Student: How does a binder hold on to a site where arginines and glutamates lie close together, with only scattered nonpolar side chains to lean on? The target is the pyocin activator protein PrtN from Sphingomonadales, or possibly one domain of it.

Target sequence: MHINRLVERFLREQNLPPTKFGRLAARDPRLVLDMRMGREVRPEMEVKLRQYIASYHEAAAAERNKAA

Starting minibinder, 84 residues: QSEPVRLQAMIQDLELTDEQYEFFRQQIKRFAQSRGSPAERRRMYLRIRRNIEAMQRVLEANKGKKGAKSKAAAAALAKLKAAA

The predicted pose of the binder on its target:
Amino acid sequence: MHINRLVERFLREQNLPPTKFGRLAARDPRLVLDMRMGREVRPEMEVKLRQYIASYHEAAAAERNKAA
Amino acid sequence: QSEPVRLQAMIQDLELTDEQYEFFRQQIKRFAQSRGSPAERRRMYLRIRRNIEAMQRVLEANKGKKGAKSKAAAAALAKLKAAA
């Protein structure tokens, strides 16, 4: 999946403000606005963003397993 | 909301393949980075919006027809690329 699509889907699913995501995932509160304006995400940043989202889902899965 | 952000919002919820999404994203990027008179930039904006709307109509016309939707969307992309 394209990184821009992944991030936007994640924000909607988690009901996160774009600035909060940028701050937490990349230490850059303008990241999402820049992506929406067509700025390219560098490969190193793309990896970081994908890892943040994957880690978020893994933590959520681990929490469900504790309840089971 | 700036014009590039509005165009980006139009494609975000469409059932596009990654190839189709990238095509529109590159058009929006070129528009956002373009220089020109207000009239020239307005023409670029309207052209991109019409292209997105054309794809949107194809997807809506084939709603619920998974195979036909995929084929029609691919054909629409090919037509847009040929006109670009």
């Amino acid at each position: 999946m394209h990184i821009n699509r992944l991030v936007e889907r994640f924000l909607r699913e988690q009901n996160l403000p774009p600035t909060k995501f940028g701050r937490l995932a990349a230490r850059d509160p303008r990241l999402v606005l820049d992506m929406r304006m067509g700025r390219e995400v560098r490969p190193e940043m793309e990896v970081k963003l994908r890892q943040y989202i994957a880690s978020y889902h893994e933590a959520a899965a681990a929490e469900r397993n504790k309840a089971a | 909301q700036s014009e590039p952000v509005r165009l980006q919002a139009m494609i975000q919820d469409l059932e596009l393949t990654d190839e189709q999404y990238e095509f529109f994203r590159q058009q929006i990027k070129r528009f956002a980075q373009s220089r020109g008179s207000p009239a020239e930039r307005r023409r670029m904006y309207l052209r991109i919006r019409r292209n997105i709307e054309a794809m949107q109509r194809v997807l809506e016309a084939n709603k619920g027809k998974k195979g036909a939707k995929s084929k029609a969307a691919a054909a629409a992309l090919a037509k847009l690329k040929a006109a670009a």

Tutor: It has to put each charge and hydrogen bond in a suitable place. All the structures and binding outcomes here are predicted rather than measured.

The binder's first helix lies against the target's Glu8, Arg36 and Met37, and the loop after it meets Arg5 and Arg12. Its second helix stretches from the target's N-terminus to Met37, Gly38 and Glu40.

Student: What does the replacement K29T do?

Tutor: That mutant comes out behind the starting design in the prediction. Lys29, in the binder's second helix, rests against target Gly38 and forms a salt bridge with Glu40. Threonine is short and neutral, so it presumably gives up that pairing, though the mutant has no reliable pose to confirm it.

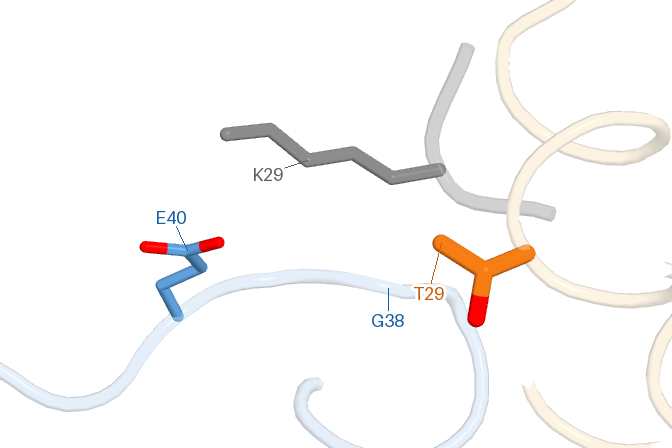
K29T beside target Gly38 and Glu40, with the old side chain gray, the new one orange and target residues blue. Only one of the repeated predictions is pictured each time, with dashes for its possible hydrogen bonds; the text counts only contacts that most of the models share.

Student: And D18N together with K29R?

Tutor: Predicted affinity falls sharply. Binder Asp18, early in the second helix, touches target Met1 and His2, hydrogen-bonds to the His2 backbone and pairs with Arg5. Asparagine removes its charge, while arginine at 29 keeps a positive charge in a different shape. The new binding geometry is uncertain, and the blame cannot be divided.

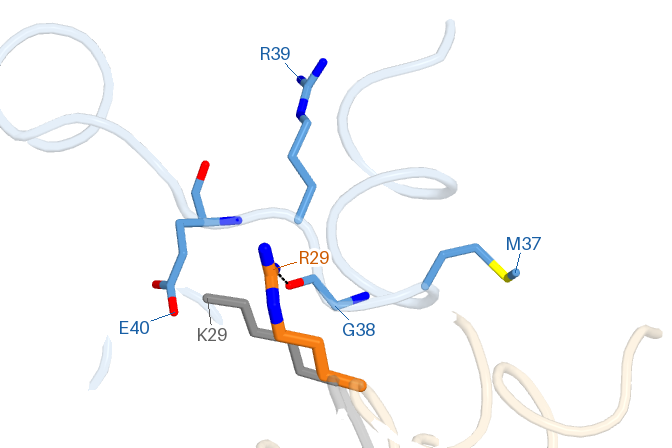
K29R with target Met37, Gly38, Arg39 and Glu40.

Student: How about T17V with E22K?

Tutor: The calculation strongly disfavors the pair. Thr17 in the binder's loop only grazes target Arg5, and Glu22 in the second helix hydrogen-bonds to target His2. Reversing that charge may be costly, but the valine could matter too, and no dependable complex emerges to tell us.

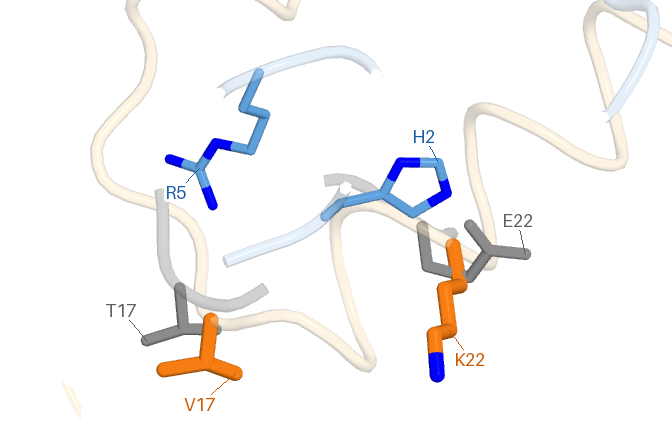
E22K and T17V with target His2 and Arg5.

Student: What happens with D18I alone?

Tutor: It comes out far behind in the prediction. Isoleucine's side chain can neither pair with target Arg5 nor accept a hydrogen bond from the His2 backbone. The mutant's placement is unsure, but this lone replacement suggests that the polar contacts of binder Asp18 matter greatly.

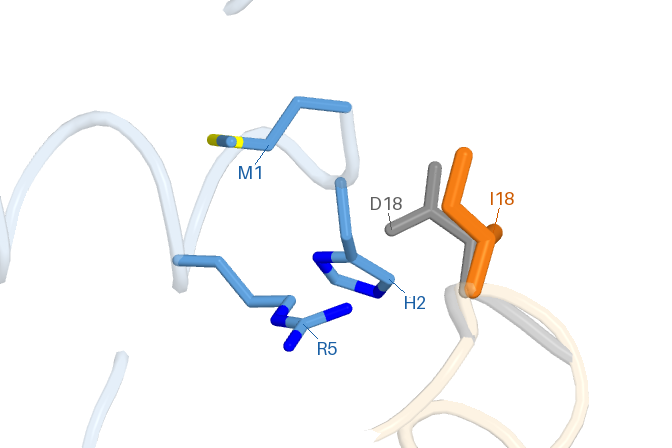
D18I laid onto the earlier design's pose, with target Met1, His2 and Arg5.

Student: And D18L combined with K29Q?

Tutor: Predicted affinity again drops steeply. Both replacements remove binder charges, which had paired with target Arg5 and Glu40 respectively. That fits the single replacements at these positions, although the new contacts cannot be read with confidence.

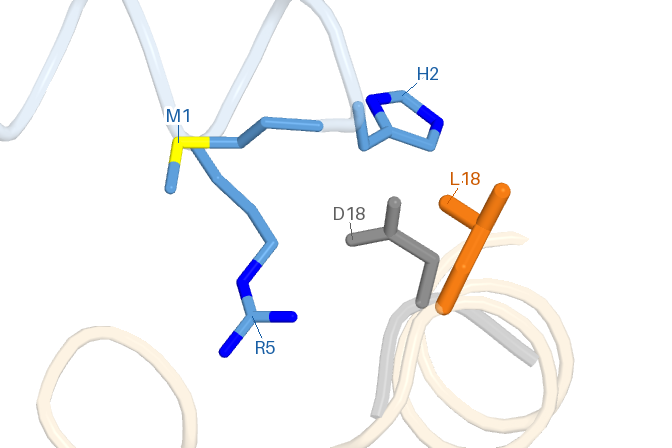
D18L superimposed on the earlier design's pose, near target Met1, His2 and Arg5.

Student: What does L16D do in the loop?

Tutor: It is disfavored by the calculation, so the starting sequence remains the best design so far. Binder Leu16 hydrogen-bonds to target Arg5 through its backbone, which aspartate could also do. Perhaps the loop needs a nonpolar side chain to hold its shape, but without a trustworthy pose that is conjecture.

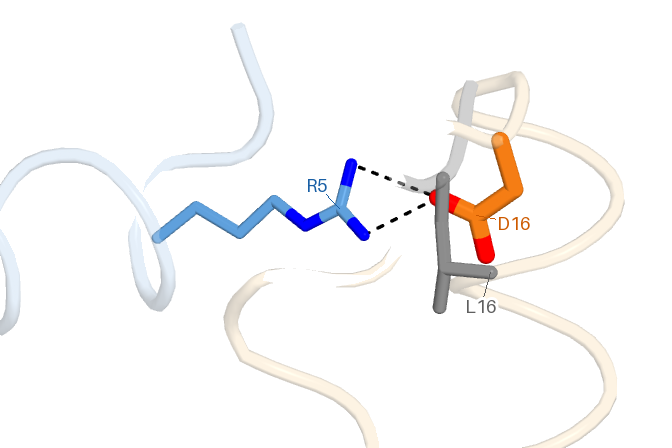
L16D next to target Arg5.

Student: And L16I, at the same position?

Tutor: The modelled interface improves greatly, and this mutant becomes the best design so far. Ile16 keeps the backbone hydrogen bond to target Arg5, and the backbone of binder Leu14 now bonds to that arginine too. Meanwhile binder Arg25 lets go of target His2. Isoleucine branches close to the main chain, which may settle the loop into a shape that suits Arg5.

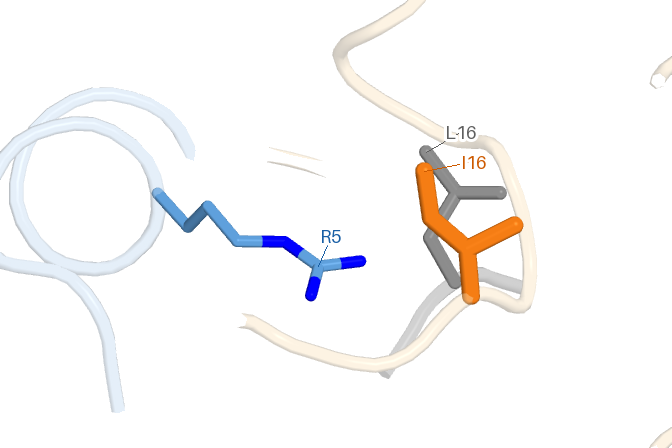
L16I next to target Arg5.

Student: With Ile16 carried forward, what does D13N do?

Tutor: Predicted affinity is essentially unchanged, and Asp13 stays. This loop residue's salt bridge to target Arg12 becomes a hydrogen bond, so a neutral polar partner seems to serve about as well.

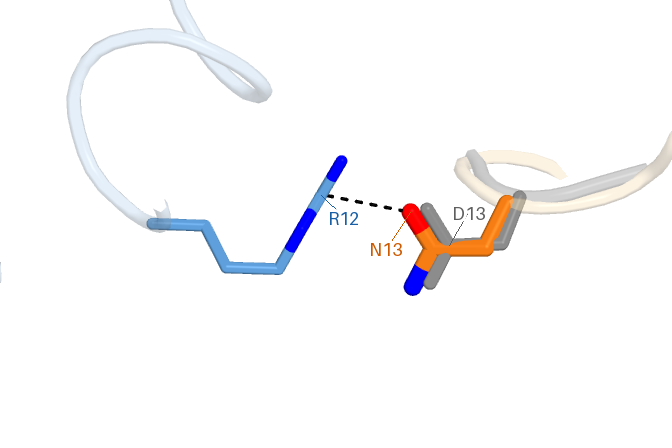
D13N with target Arg12.

Student: What about D18E plus K29R?

Tutor: That mutant comes out far behind the best design so far in the prediction. The charges that paired with target Arg5 and Glu40 are preserved, yet no convincing pose results. Side-chain length or shape apparently matters at one or both positions, but neither replacement is seen alone.

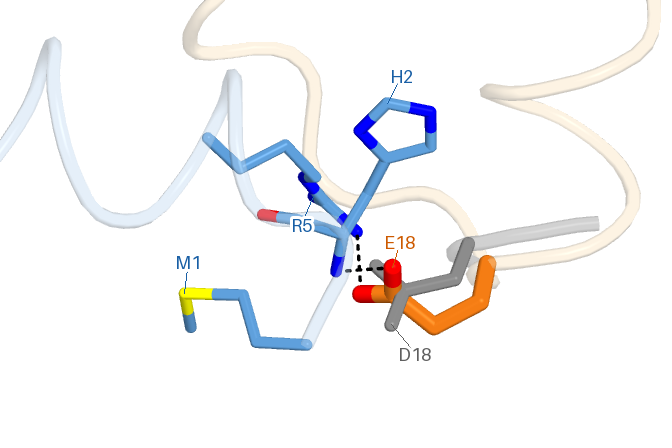
D18E among target Met1, His2 and Arg5.

Student: How does I16Y fare?

Tutor: The modelled interface deteriorates markedly. The backbone bond to target Arg5 survives, but the second helix's contacts shift. Binder Asp18 stops pressing against target His2, and binder Arg25 leaves the backbone of target Gly38 to return to His2. Binder Glu22 also loses its close approach to the like-charged target Glu40, evidently without making up the difference. The bulky ring may alter how the helix sits.

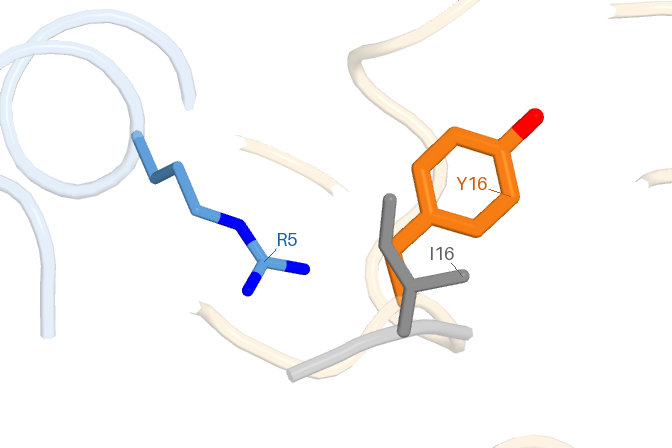
I16Y beside target Arg5.

Student: And Q8Y with I16P?

Tutor: The pair is heavily disfavored by the calculation. Gln8, in the binder's first helix, lies against target Arg36, and Ile16 bonds to target Arg5, but the mutant's contacts are unresolved. Proline could distort the loop, though this result alone cannot separate its effect from the tyrosine's.

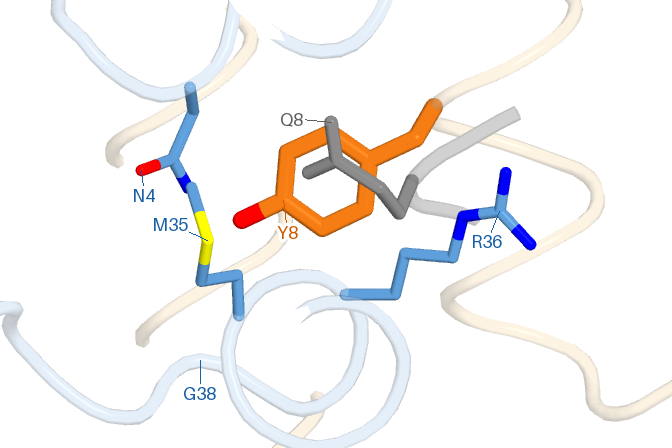
Q8Y with target Asn4, Met35, Arg36 and Gly38.

Student: What do V5F and Q8D do in the first helix?

Tutor: Predicted affinity falls. Binder Val5 touches target Arg36 and Met37, whereas phenylalanine keeps only Arg36. Binder Asp8 still meets Arg36 but brings a negative charge near target Glu8. Repulsion, lost packing or both could be responsible, and a regained hydrogen bond from binder Arg25 to target His2 does not rescue the mutant.

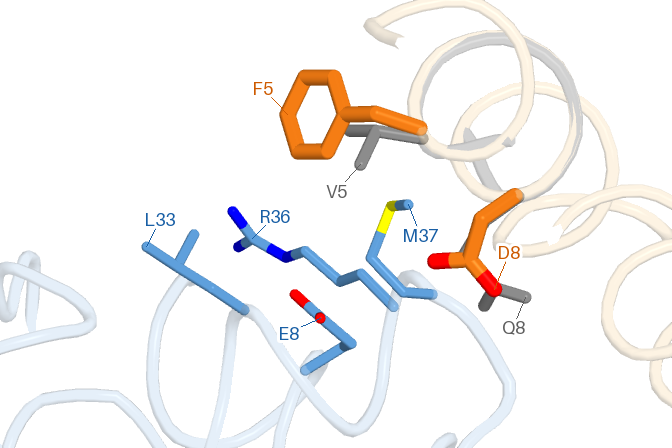
V5F and Q8D with target Glu8, Leu33, Arg36 and Met37.

Student: What about V5T with I16L?

Tutor: It lands far behind in the prediction. Binder Thr5 only brushes target Arg36 and Met37. The backbone bond from binder Leu14 to target Arg5 disappears, as does the packing of binder Asp18 on target His2, although binder Gln12 gains a bond to the Arg5 backbone. Undoing the earlier isoleucine replacement probably explains much of the loss, leaving threonine's share unknown.

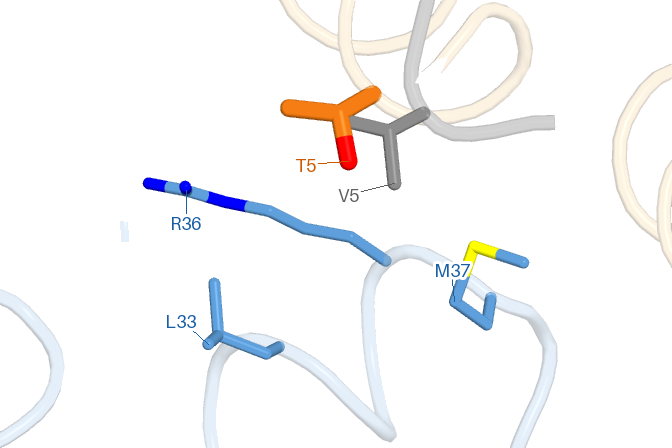
V5T near target Leu33, Arg36 and Met37.

Student: And Q12A?

Tutor: It comes out about level in the prediction and is not kept. Gln12, in the binder's first helix, leans on target Glu8, while alanine makes no lasting contact with the target. That contact therefore looks dispensable.

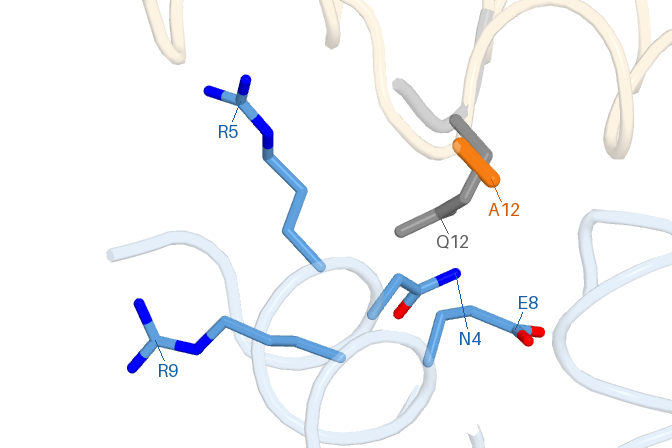
Q12A with target Asn4, Arg5, Glu8 and Arg9.

Student: How do V5E and Y21F fare together?

Tutor: Predicted affinity rises, and both join Ile16 in the best design so far. Binder Glu5 lies against target Leu33 and Arg36 and forms a salt bridge with the latter, giving up valine's contact with Met37. In the second helix, Phe21 covers target His2, Asn4 and Arg5 just as tyrosine does, so the hydroxyl seems unnecessary. Binder Gln12 also gains a bond to the Arg5 backbone. The salt bridge is a tempting explanation, but either replacement could supply the gain.

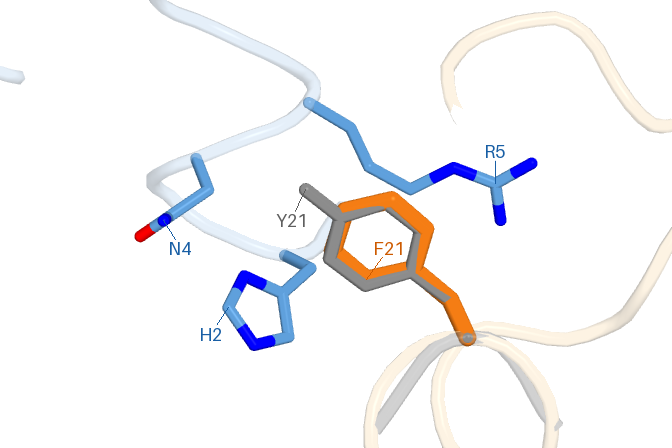
Y21F against target His2, Asn4 and Arg5.

Student: What does Q8Y do by itself on that background?

Tutor: It is favored by the calculation and carried forward. Binder Tyr8 keeps glutamine's contact with target Arg36, adds packing against Glu8 and hydrogen-bonds to Asn4 and Glu8. A ring tipped with a hydroxyl seems well suited to bridging these polar side chains. In exchange, binder Glu5 loses its packing and salt bridge with Arg36, and binder Gln12 loses its bond to the target's Arg5 backbone. The result also points to proline as the likely trouble in the earlier pairing, although the background differs.

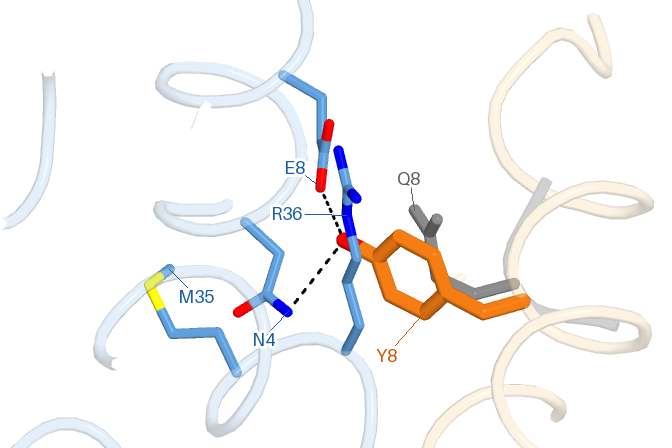
Q8Y among target Asn4, Glu8, Met35 and Arg36.

Student: And R25H?

Tutor: The modelled interface deteriorates badly, so arginine stays. From the binder's second helix, Arg25 hydrogen-bonds to the backbone of target Gly38 and pairs with Glu40. Histidine touches Gly38 and finds the backbone of target Met35, but it is shorter and mostly neutral, and the missing salt bridge is a likely cost.

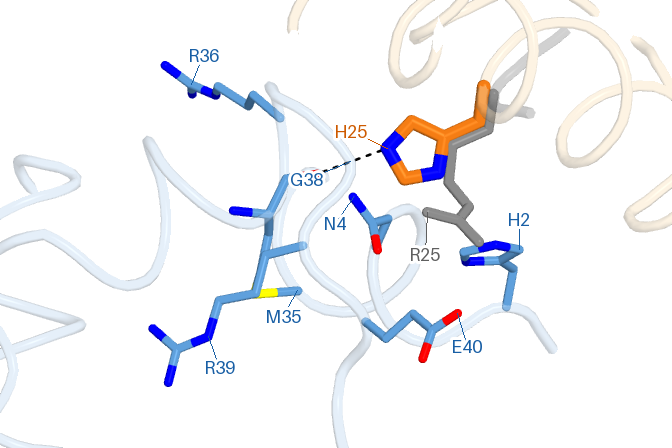
R25H with target His2, Asn4, Met35, Arg36, Gly38, Arg39 and Glu40.

Student: Which design is best overall?

Tutor: The one carrying V5E, Q8Y, L16I and Y21F. It comes out far ahead of the start in the prediction, with a confidently modelled interface.

Final sequence: QSEPERLYAMIQDLEITDEQFEFFRQQIKRFAQSRGSPAERRRMYLRIRRNIEAMQRVLEANKGKKGAKSKAAAAALAKLKAAA

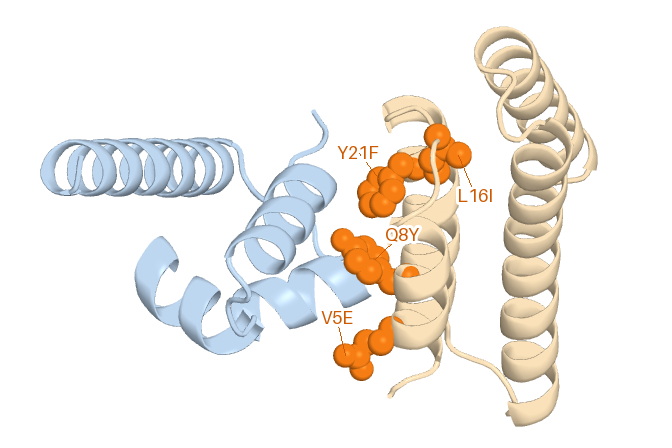
The whole final complex, with the target pale blue, the binder pale orange and side chains that differ from the start as orange spheres.

Student: So what does this target want from a binder?

Tutor: The predictions favor surrounding target Arg5 with the binder's Asp18, an aromatic ring at 21, and the loop backbone at 14, 16 and 17. Isoleucine at 16 gives the clearest gain, probably by shaping that loop. Across the site, they favor the long positive side chains of binder Arg25 and Lys29 facing target Glu40.

On the first helix they favor tyrosine at 8, reaching target Asn4, Glu8 and Arg36. Binder Glu5 and Phe21 are supported only as a pair, while position 12 tolerates alanine and 13 tolerates asparagine.

The calculations argue against replacing binder Asp18, putting shorter neutral residues at 25 or 29, or exchanging Ile16 for leucine or tyrosine. Aspartate at 16 is also disfavored. With less certainty, because each comes with another replacement, they warn against proline at 16, lysine at 22, and an acid at 8 beside the target's Glu8.